# Mutating a minibinder against an Enterococcus acetyltransferase

The target was ribosomal protein S18-alanine N-acetyltransferase from Enterococcus.

Target sequence: MIRKIDEKNTVSKIQFLEEQIIQIYQKMNQAFTHGAPWTLEQFMADLNSTATNYLFLEVQAKLVGFVSYRQILDEIEIDEVLIFKEYQHQGFGYQLMQKFLQEAFEKQGQTIFLEVRQSNLPAIHLYEKCGFKQIAKRKNYYQHPVEDAWIYQYQRED

Starting binder: MSEELKEFIEELVKKIKELKGSIPGGVVFKDKKGGHESIKIYLKKENFEKLLPEIIELFEIAKRENREAFVEPLEDDVVLVEVRLTKIEQ

The predicted pose of the binder on its target:
């Protein structure tokens, strides 16, 4: 399911035209340091997957980034958190994550996991600022280049 | 994923949540290596040991469905139990 949330916390469904998906993919691909590609075909398949949820952040009628995630019961895995390059370093990553966390817990989410490259210090800082805690490391999980993954968990406090 | 696997994972997640002291209590999905999806369960070693019968049954389901399944010891007494949703091609 594909949704957006705006600065007033209004959540609504989105449907994208193929041209819009291509534009989002180009912005997504530009945000990666190594230019490691997801193919457009893989991205389109994931957007249309019933197993994957997308929440886009909208600011002043513009999509600035998204979080993609999967959920079984109250267990959530974040697949990707992305702020488009032109909107980076403006606090939108924190804003997106705070809105996502609030939405997830209103829908009875209790635990959120993610995996991140150990060298991705901006993302790690963001997750720790949001209250995620490192729970594990996986050696040589990432490829091109080979790198460890750090496993983070956010757990709802009772 | 198959209905049998889904139902078993849901019951396993409920049992994990009943365990105190577990830092991971969940099932996660992740695309890995260009579109592979997996069920990943991160358990403290003590909880892995308590759930060993359930993990064995999970692996028996994976075997019947031609799916890769494995256990990976991690740092800090964490054990990863993983079942890939992609089937092994015959």
């Amino acid at each position: 399911m594909i949704r957006k949330i705006d600065e007033k916390n209004t959540v609504s469904k989105i449907q994208f035209l193929e041209e819009q998906i291509i534009q989002i993919y180009q912005k997504m691909n530009q945000a990666f340091t190594h230019g490691a590609p997801w193919t457009l075909e893989q991205f389109m398949a994931d957007l249309n997957s019933t197993a994957t949820n997308y929440l886009f952040l909208e600011v002043q009628a513009k999509l600035v980034g998204f979080v993609s995630y999967r959920q079984i019961l109250d267990e959530i895995e974040i697949d990707e958190v992305l702020i488009f390059k032109e909107y980076q370093h403006q606090g939108f990553g924190y804003q997106l994550m705070q809105k996502f966390l609030q939405e997830a817990f209103e829908k009875q989410g209790q635990t959120i996991f993610l995996e991140v490259r150990q060298s991705n210090l901006p993302a790690i800082h963001l997750y720790e600022k949001c209250g995620f805690k490192q729970i594990a490391k996986r050696k040589n999980y990432y490829q091109h280049p080979v790198e460890d993954a750090w496993i983070y968990q956010y757990q709802r406090e009772d | 994923m198959s209905e049998e696997l889904k139902e078993f994972i849901e019951e396993l997640v409920k049992k994990i949540k009943e365990l105190k002291g577990s830092i991971p209590g969940g099932v996660v999905f992740k695309d890995k290596k260009g579109g592979h999806e997996s069920i990943k369960i991160y358990l403290k070693k003590e909880n892995f040991e308590k759930l060993l019968p359930e993990i064995i049954e999970l692996f028996e389901i994976a075997k019947r469905e031609n799916r890769e399944a494995f256990v990976e010891p991690l740092e800090d007494d964490v054990v990863l139990v993983e079942v890939r949703l992609t089937k092994i091609e015959q």

All structures and binding outcomes described here were computed, and none was measured in an assay.

## 1. K30Y and L74W

The starting binder was the first baseline. Its K30, on strand 1, grazed target E77 and D79, while L74, on strand 3, brushed target A136, K137 and R138. With both made aromatic, the mutant ranked far worse and could not be placed reliably on the target. Either ring may have been too bulky.

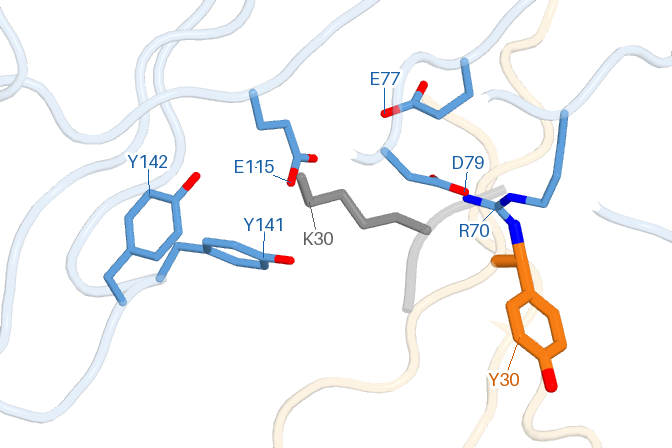
K30Y near target E77 and D79, with the old side chain gray, the new one orange and target residues blue. Dashes in these pictures mark polar contacts in a single prediction; some don't hold up in repeat predictions, and the text doesn't count them.

## 2. V28L and F70W

Binder V28, on strand 1, rested against target E77, and F70, on strand 3, just reached target R138. Enlarging both was predicted to be tolerated, and the baseline stayed. L28 lay against target I72 instead, while W70 found no lasting partner, so the extra bulk apparently just redistributed contacts.

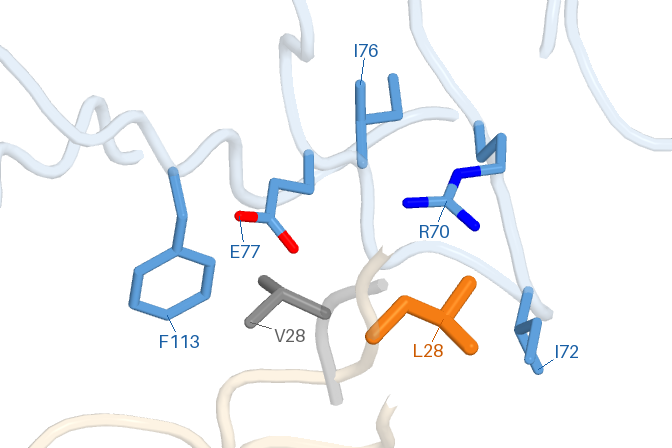
V28L with target I72, E77 and F113.

## 3. G26V and V28L

Both mutations enlarged residues on strand 1, where G26 skimmed target E75 and F113 and V28 leaned on target E77. Predicted binding was essentially unchanged, and neither was kept. V26 and L28 only grazed target E75 and E77, respectively, suggesting that little of the added hydrophobic surface was buried.

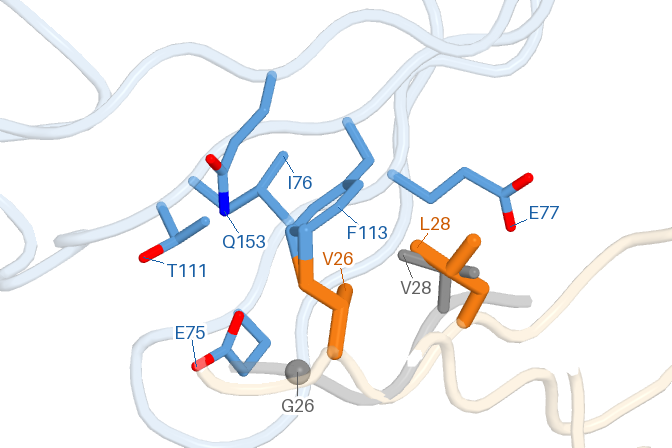
G26V and V28L near target E75, E77 and F113.

## 4. D31W and L74E

Binder D31, on strand 1, lightly touched target Y141, and L74 skirted target A136 to R138. Swapping the acid for an indole and the leucine for an acid was computed to be strongly unfavorable. No dependable complex emerged, so contacts could not explain the loss.

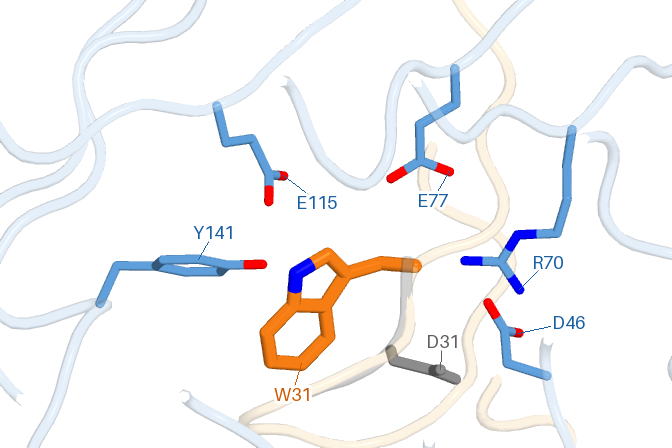
D31W amid target D46, R70 and Y141.

## 5. V28L and K33E

Leucine again replaced the valine beside target E77, now with a charge reversal at K33, a binder loop residue without a stable partner. The mutant ranked about level with the baseline and was set aside. L28 made only glancing contacts, and E33 brushed target R117 and Q143, probably too loosely for its charge to matter.

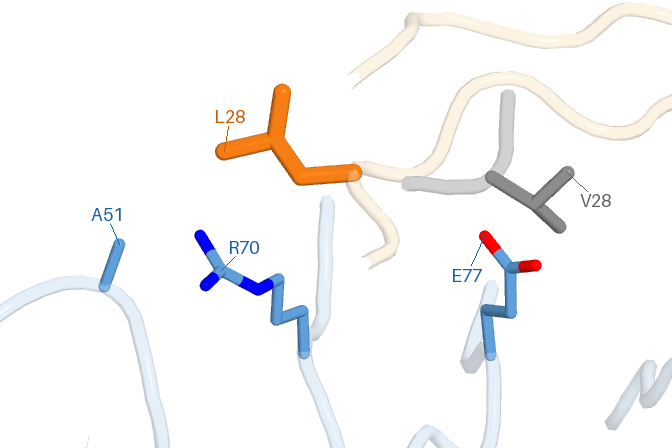
V28L near target A51, R70 and E77, with the old binder superposed on the new pose.

## 6. V28N and E68K

Binder V28, against target E77, became polar, while E68, in a loop that did not engage the target, reversed charge. The modelled interface held roughly steady, and the baseline stood. N28 grazed target E77 and E115, and K68 remained free. The valine's packing seemed to contribute little in this pose.

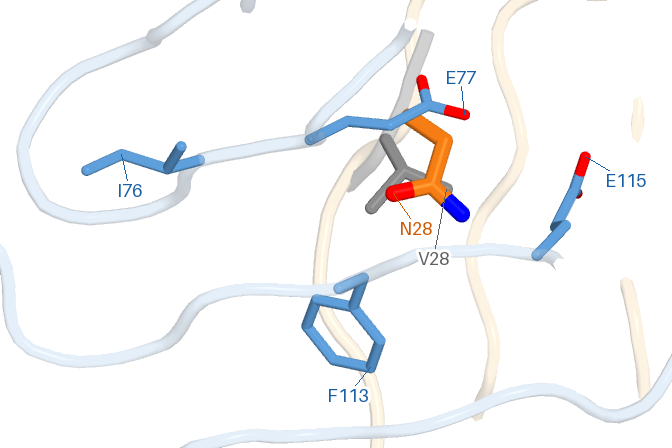
V28N beside target E77, F113 and E115.

## 7. L80R and E82L

Two strand 4 residues held target R138, L80 by packing and E82 through a salt bridge. Replacing them was predicted to be damaging, and the binder's placement became uncertain. Putting a positive charge beside the target arginine while removing a counterion was a plausible cause.

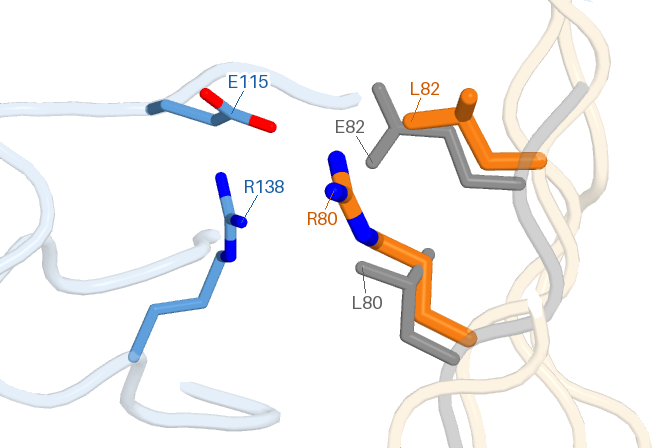
L80R and E82L with target E115 and R138.

## 8. E10K and I56K

Lysines replaced E10, which lay against target L73 from helix 1, and I56, a helix 2 residue outside the interface. The pair was computed to be about neutral and was not retained. K10 still met target L73, suggesting that this contact relied on the side chain's aliphatic portion more than its charge.

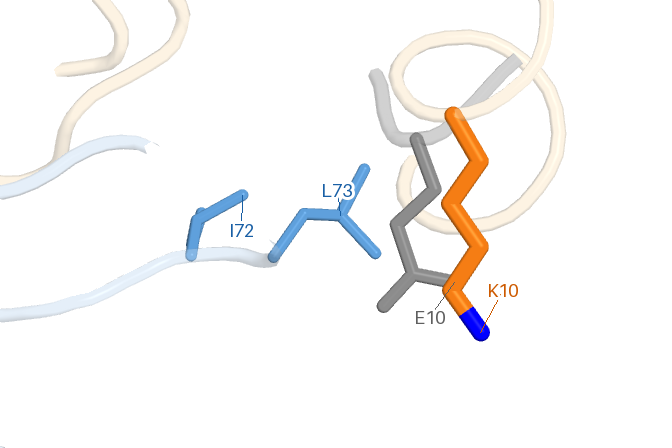
E10K next to target I72 and L73.

## 9. E72D and L80E

Binder E72, on strand 3, formed a salt bridge with target R138, the arginine that L80 also contacted. With the acid shortened and the leucine made acidic, predicted binding was reduced, and no convincing pose remained. Extra negative charge apparently could not replace the glutamate's reach, the leucine's nonpolar surface, or both.

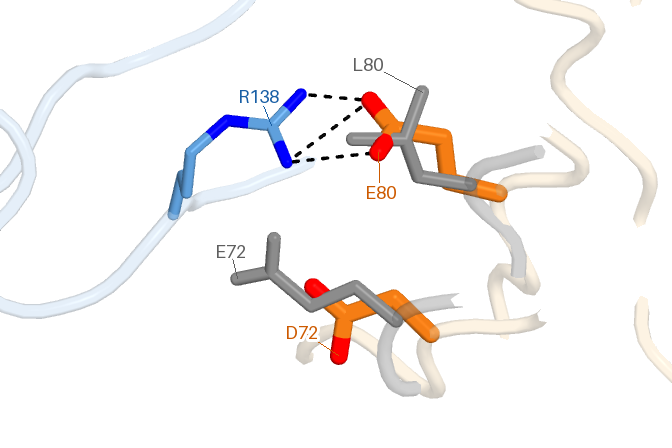
E72D and L80E around target R138.

## 10. F29H and K40L

On strand 1, F29 lay against target R70 and I72 and made a backbone hydrogen bond to target E77. K40, on strand 2, paired with target E115 and hydrogen-bonded to target Y141, but sat near the positive charge of target R138. The modelled interface improved, and this mutant became the baseline.

H29 preserved the phenylalanine's contacts and added a hydrogen bond to target R70. L40 gave up the lysine's polar interactions and merely brushed target R138. The new bond, relief of charge repulsion, or both could have accounted for the gain.

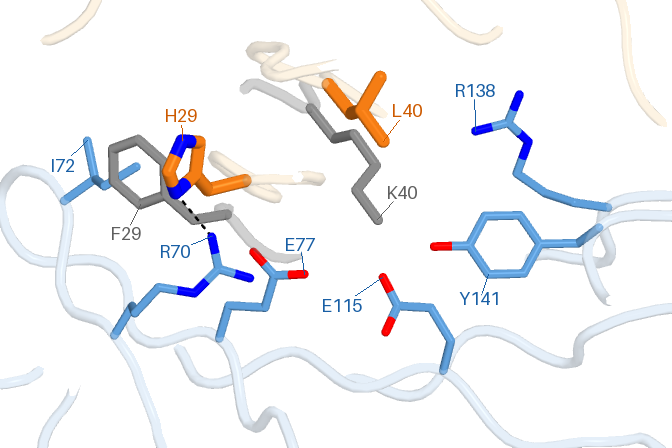
F29H and K40L among target R70, I72, E77, E115 and R138.

## 11. P24I and V28L

On strand 1 of the new baseline, P24 contacted target Q153 and Q155, and V28 contacted target E77 and F113. The mutant ranked no better or worse and was not adopted. I24 settled on target I135 and L28 on target I72. Binder I23 and Y42 both let go of target I135, so gains and losses may have cancelled.

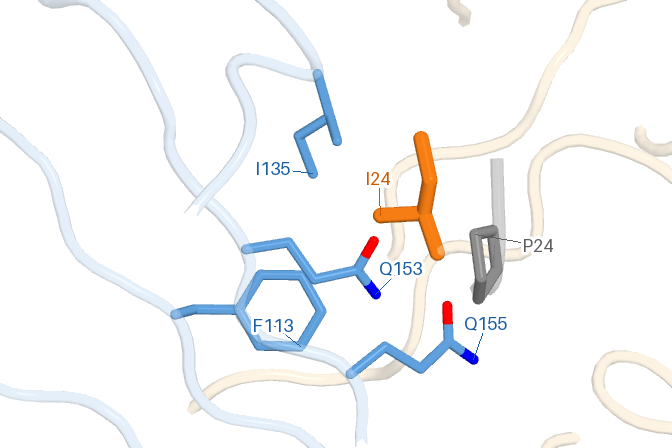
P24I with target F113, I135, Q153 and Q155.

## 12. P24I and G26V

The proline beside target Q153 and Q155 again became isoleucine, this time with valine replacing the glycine near target E75 and F113. Predicted binding was greatly improved, and both mutations entered the baseline.

I24 packed against target I135 and made a backbone hydrogen bond to target Q153, while V26 touched the target only lightly. Farther along, binder K30 now supplied the backbone bond to target E77, and V28 made one to target R70. Replacing proline and glycine with β-branched residues may have favored a regular strand that paired better with the target. Neither mutation could claim sole credit, since each had previously been neutral alongside V28L.

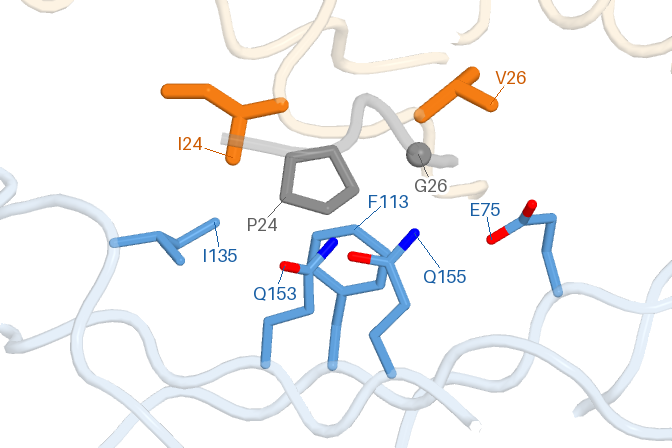
P24I and G26V near target E75, F113, I135 and Q153.

## 13. H29N and K30D

Binder H29 now hydrogen-bonded to target E77 and Y141, next to the backbone bond from K30 to target E77. Mutating both was predicted to be severely damaging. N29 retained target Y141 but lost E77. D30 formed a salt bridge with target R70, but lost its backbone bond and approached target D79. The weakened hold on target E77 and repulsion between acids probably outweighed the new contacts.

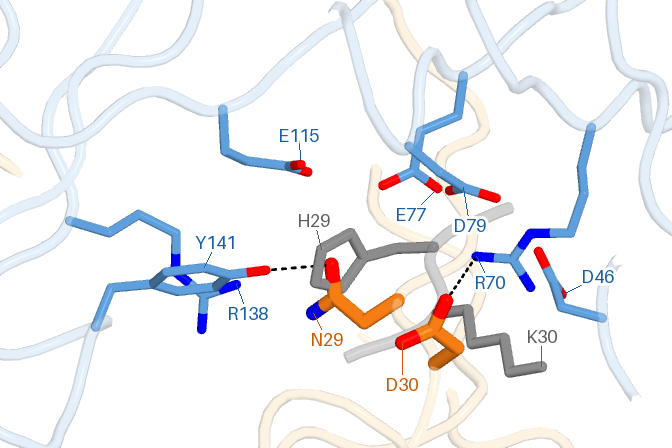
H29N and K30D among target R70, E77, D79 and Y141.

## 14. I9Y and K14E

On helix 1, I9 grazed target I72 and K14 lay along target L73. The modelled interface deteriorated sharply. Y9 gained a hydrogen bond to target E75, but E14 disengaged and binder K17 lost its salt bridge to target E75. An added acid may have suited this helix poorly, given the nearby target D74 and E75, although the tyrosine could also have been responsible.

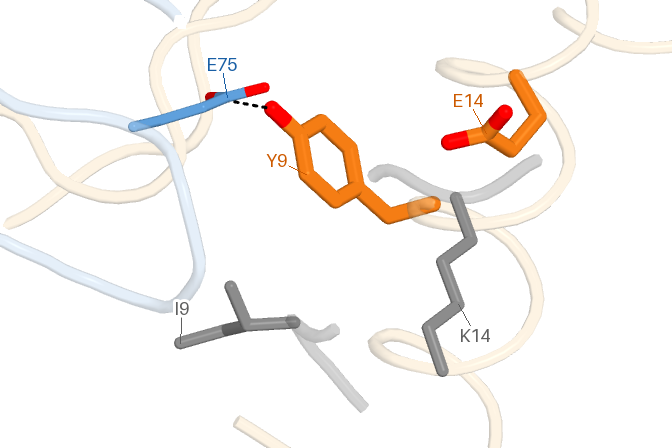
I9Y and K14E with target E75, the old binder overlaid on the new pose.

## 15. V28P and E65L

Binder V28 touched target I72 and bonded through its backbone to target R70, whereas E65, on helix 2, had no persistent target contact. This mutant ranked much worse. P28 nestled against target R70, Q71 and I72, and L65 stayed uninvolved, but the backbone bonds from binder positions 28 and 30 disappeared. Proline lacks an amide hydrogen and likely disrupted strand pairing, though it was not tested alone.

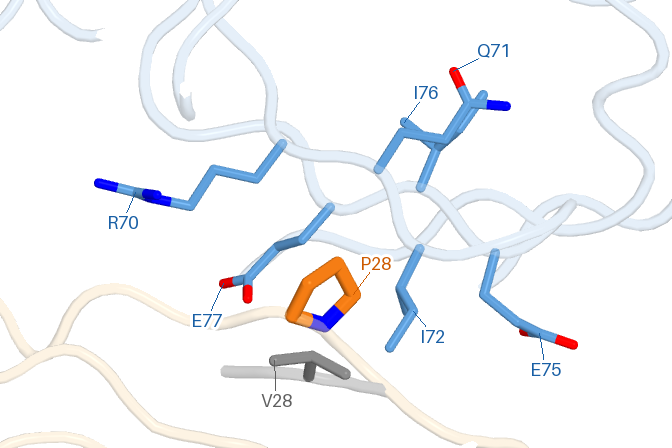
V28P beside target R70, Q71, I72 and E77.

## 16. E10K and L40K

Binder E10 rested on target L73, and L40, here reverted to lysine, lightly met target R138. The combination was computed to be highly unfavorable. K10 kept its packing, while K40 formed salt bridges with target E77 and E115 but again neared target R138. Binder K30 lost its backbone bond, and I24 left target I135. Since E10K had been tolerated on an earlier baseline, K40 was the likelier cause.

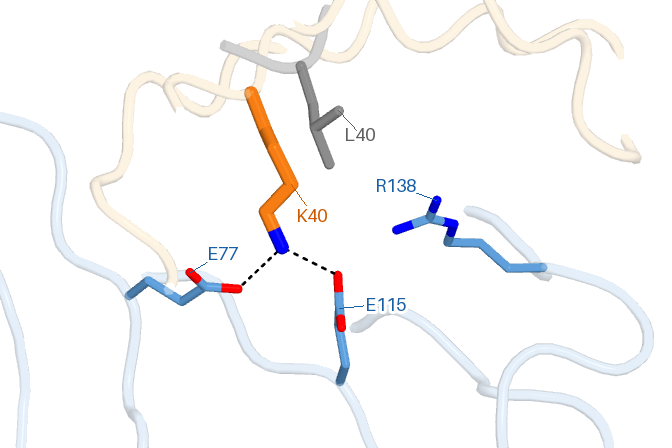
L40K with target E77, E115 and R138.

## 17. I24V and V78Q

Binder I24 engaged target I135 and Q153, while V78, on strand 4, skimmed target I135 and A136. Predicted binding was markedly reduced. Q78 hydrogen-bonded to the backbone of target I135 and contacted A136, but V24 only grazed target Q153, and binder Y42 lost target F113. Valine may have been too short to anchor the strand, though the glutamine's effect could not be separated.

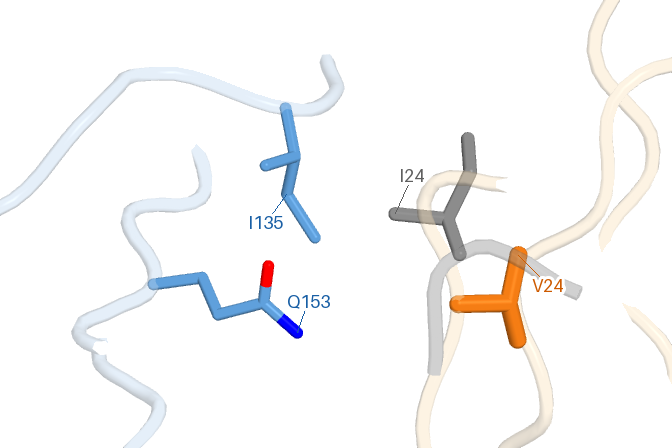
I24V near target I135 and Q153.

## 18. E10P and V13A

Binder E10 and V13 both pressed against target L73 from helix 1. With proline and alanine in their places, the mutant ranked far below the baseline. P10 still reached target L73, but A13 hardly did, and binder K14 lost it. A distorted helix, a smaller hydrophobic patch, or both may have been to blame.

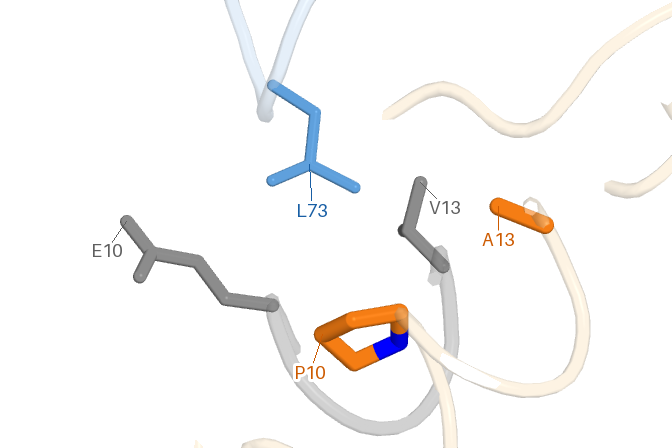
E10P and V13A at target L73, with the old binder superposed on the new pose.

## What the predictions favored

The best design was mutant 12, which carried P24I, G26V, F29H and K40L. It ranked far better than the start, with a confidently modelled interface.

Final binder: MSEELKEFIEELVKKIKELKGSIIGVVVHKDKKGGHESILIYLKKENFEKLLPEIIELFEIAKRENREAFVEPLEDDVVLVEVRLTKIEQ

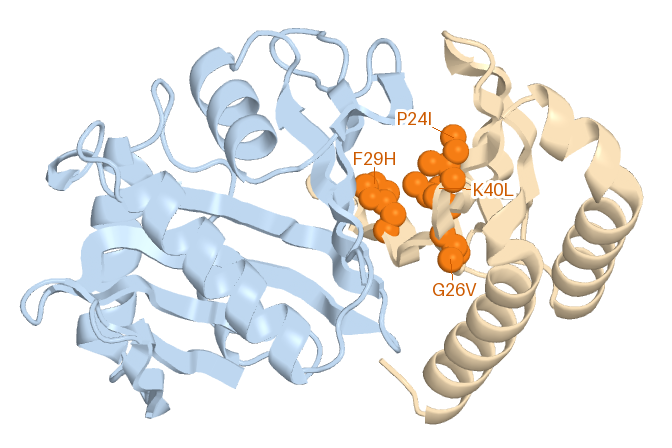
The final complex, with the target pale blue, the binder pale orange and side chains changed from the start as orange spheres.

The predictions favored a regular binder strand 1, with backbone bonds from positions 24, 28 and 30 to target Q153, R70 and E77. The preferred side chains came in pairs: isoleucine at 24 against target I135 with valine at 26, and a hydrogen-bonding histidine at 29 with an uncharged leucine at 40. Binder V27 and the aromatic Y42 covered target F113, with Y42 extending to target I135, A136 and I151.

Around that strand, the best model used aliphatic surface at binder positions 10, 13 and 14 against target L73, a positive charge at 17 for target D74 and E75, an acid at 75 for target K137, and leucine at 80 against target R138.

Although paired mutations left individual blame uncertain, the predictions argued against proline at binder positions 10 or 28, smaller side chains at 13, 24 or 29, acids at 14 or 30, lysine at 40, either charge at 80, and tryptophan or glutamate at 74. New salt bridges did not compensate in the mutants that lost strand pairing and hydrophobic packing.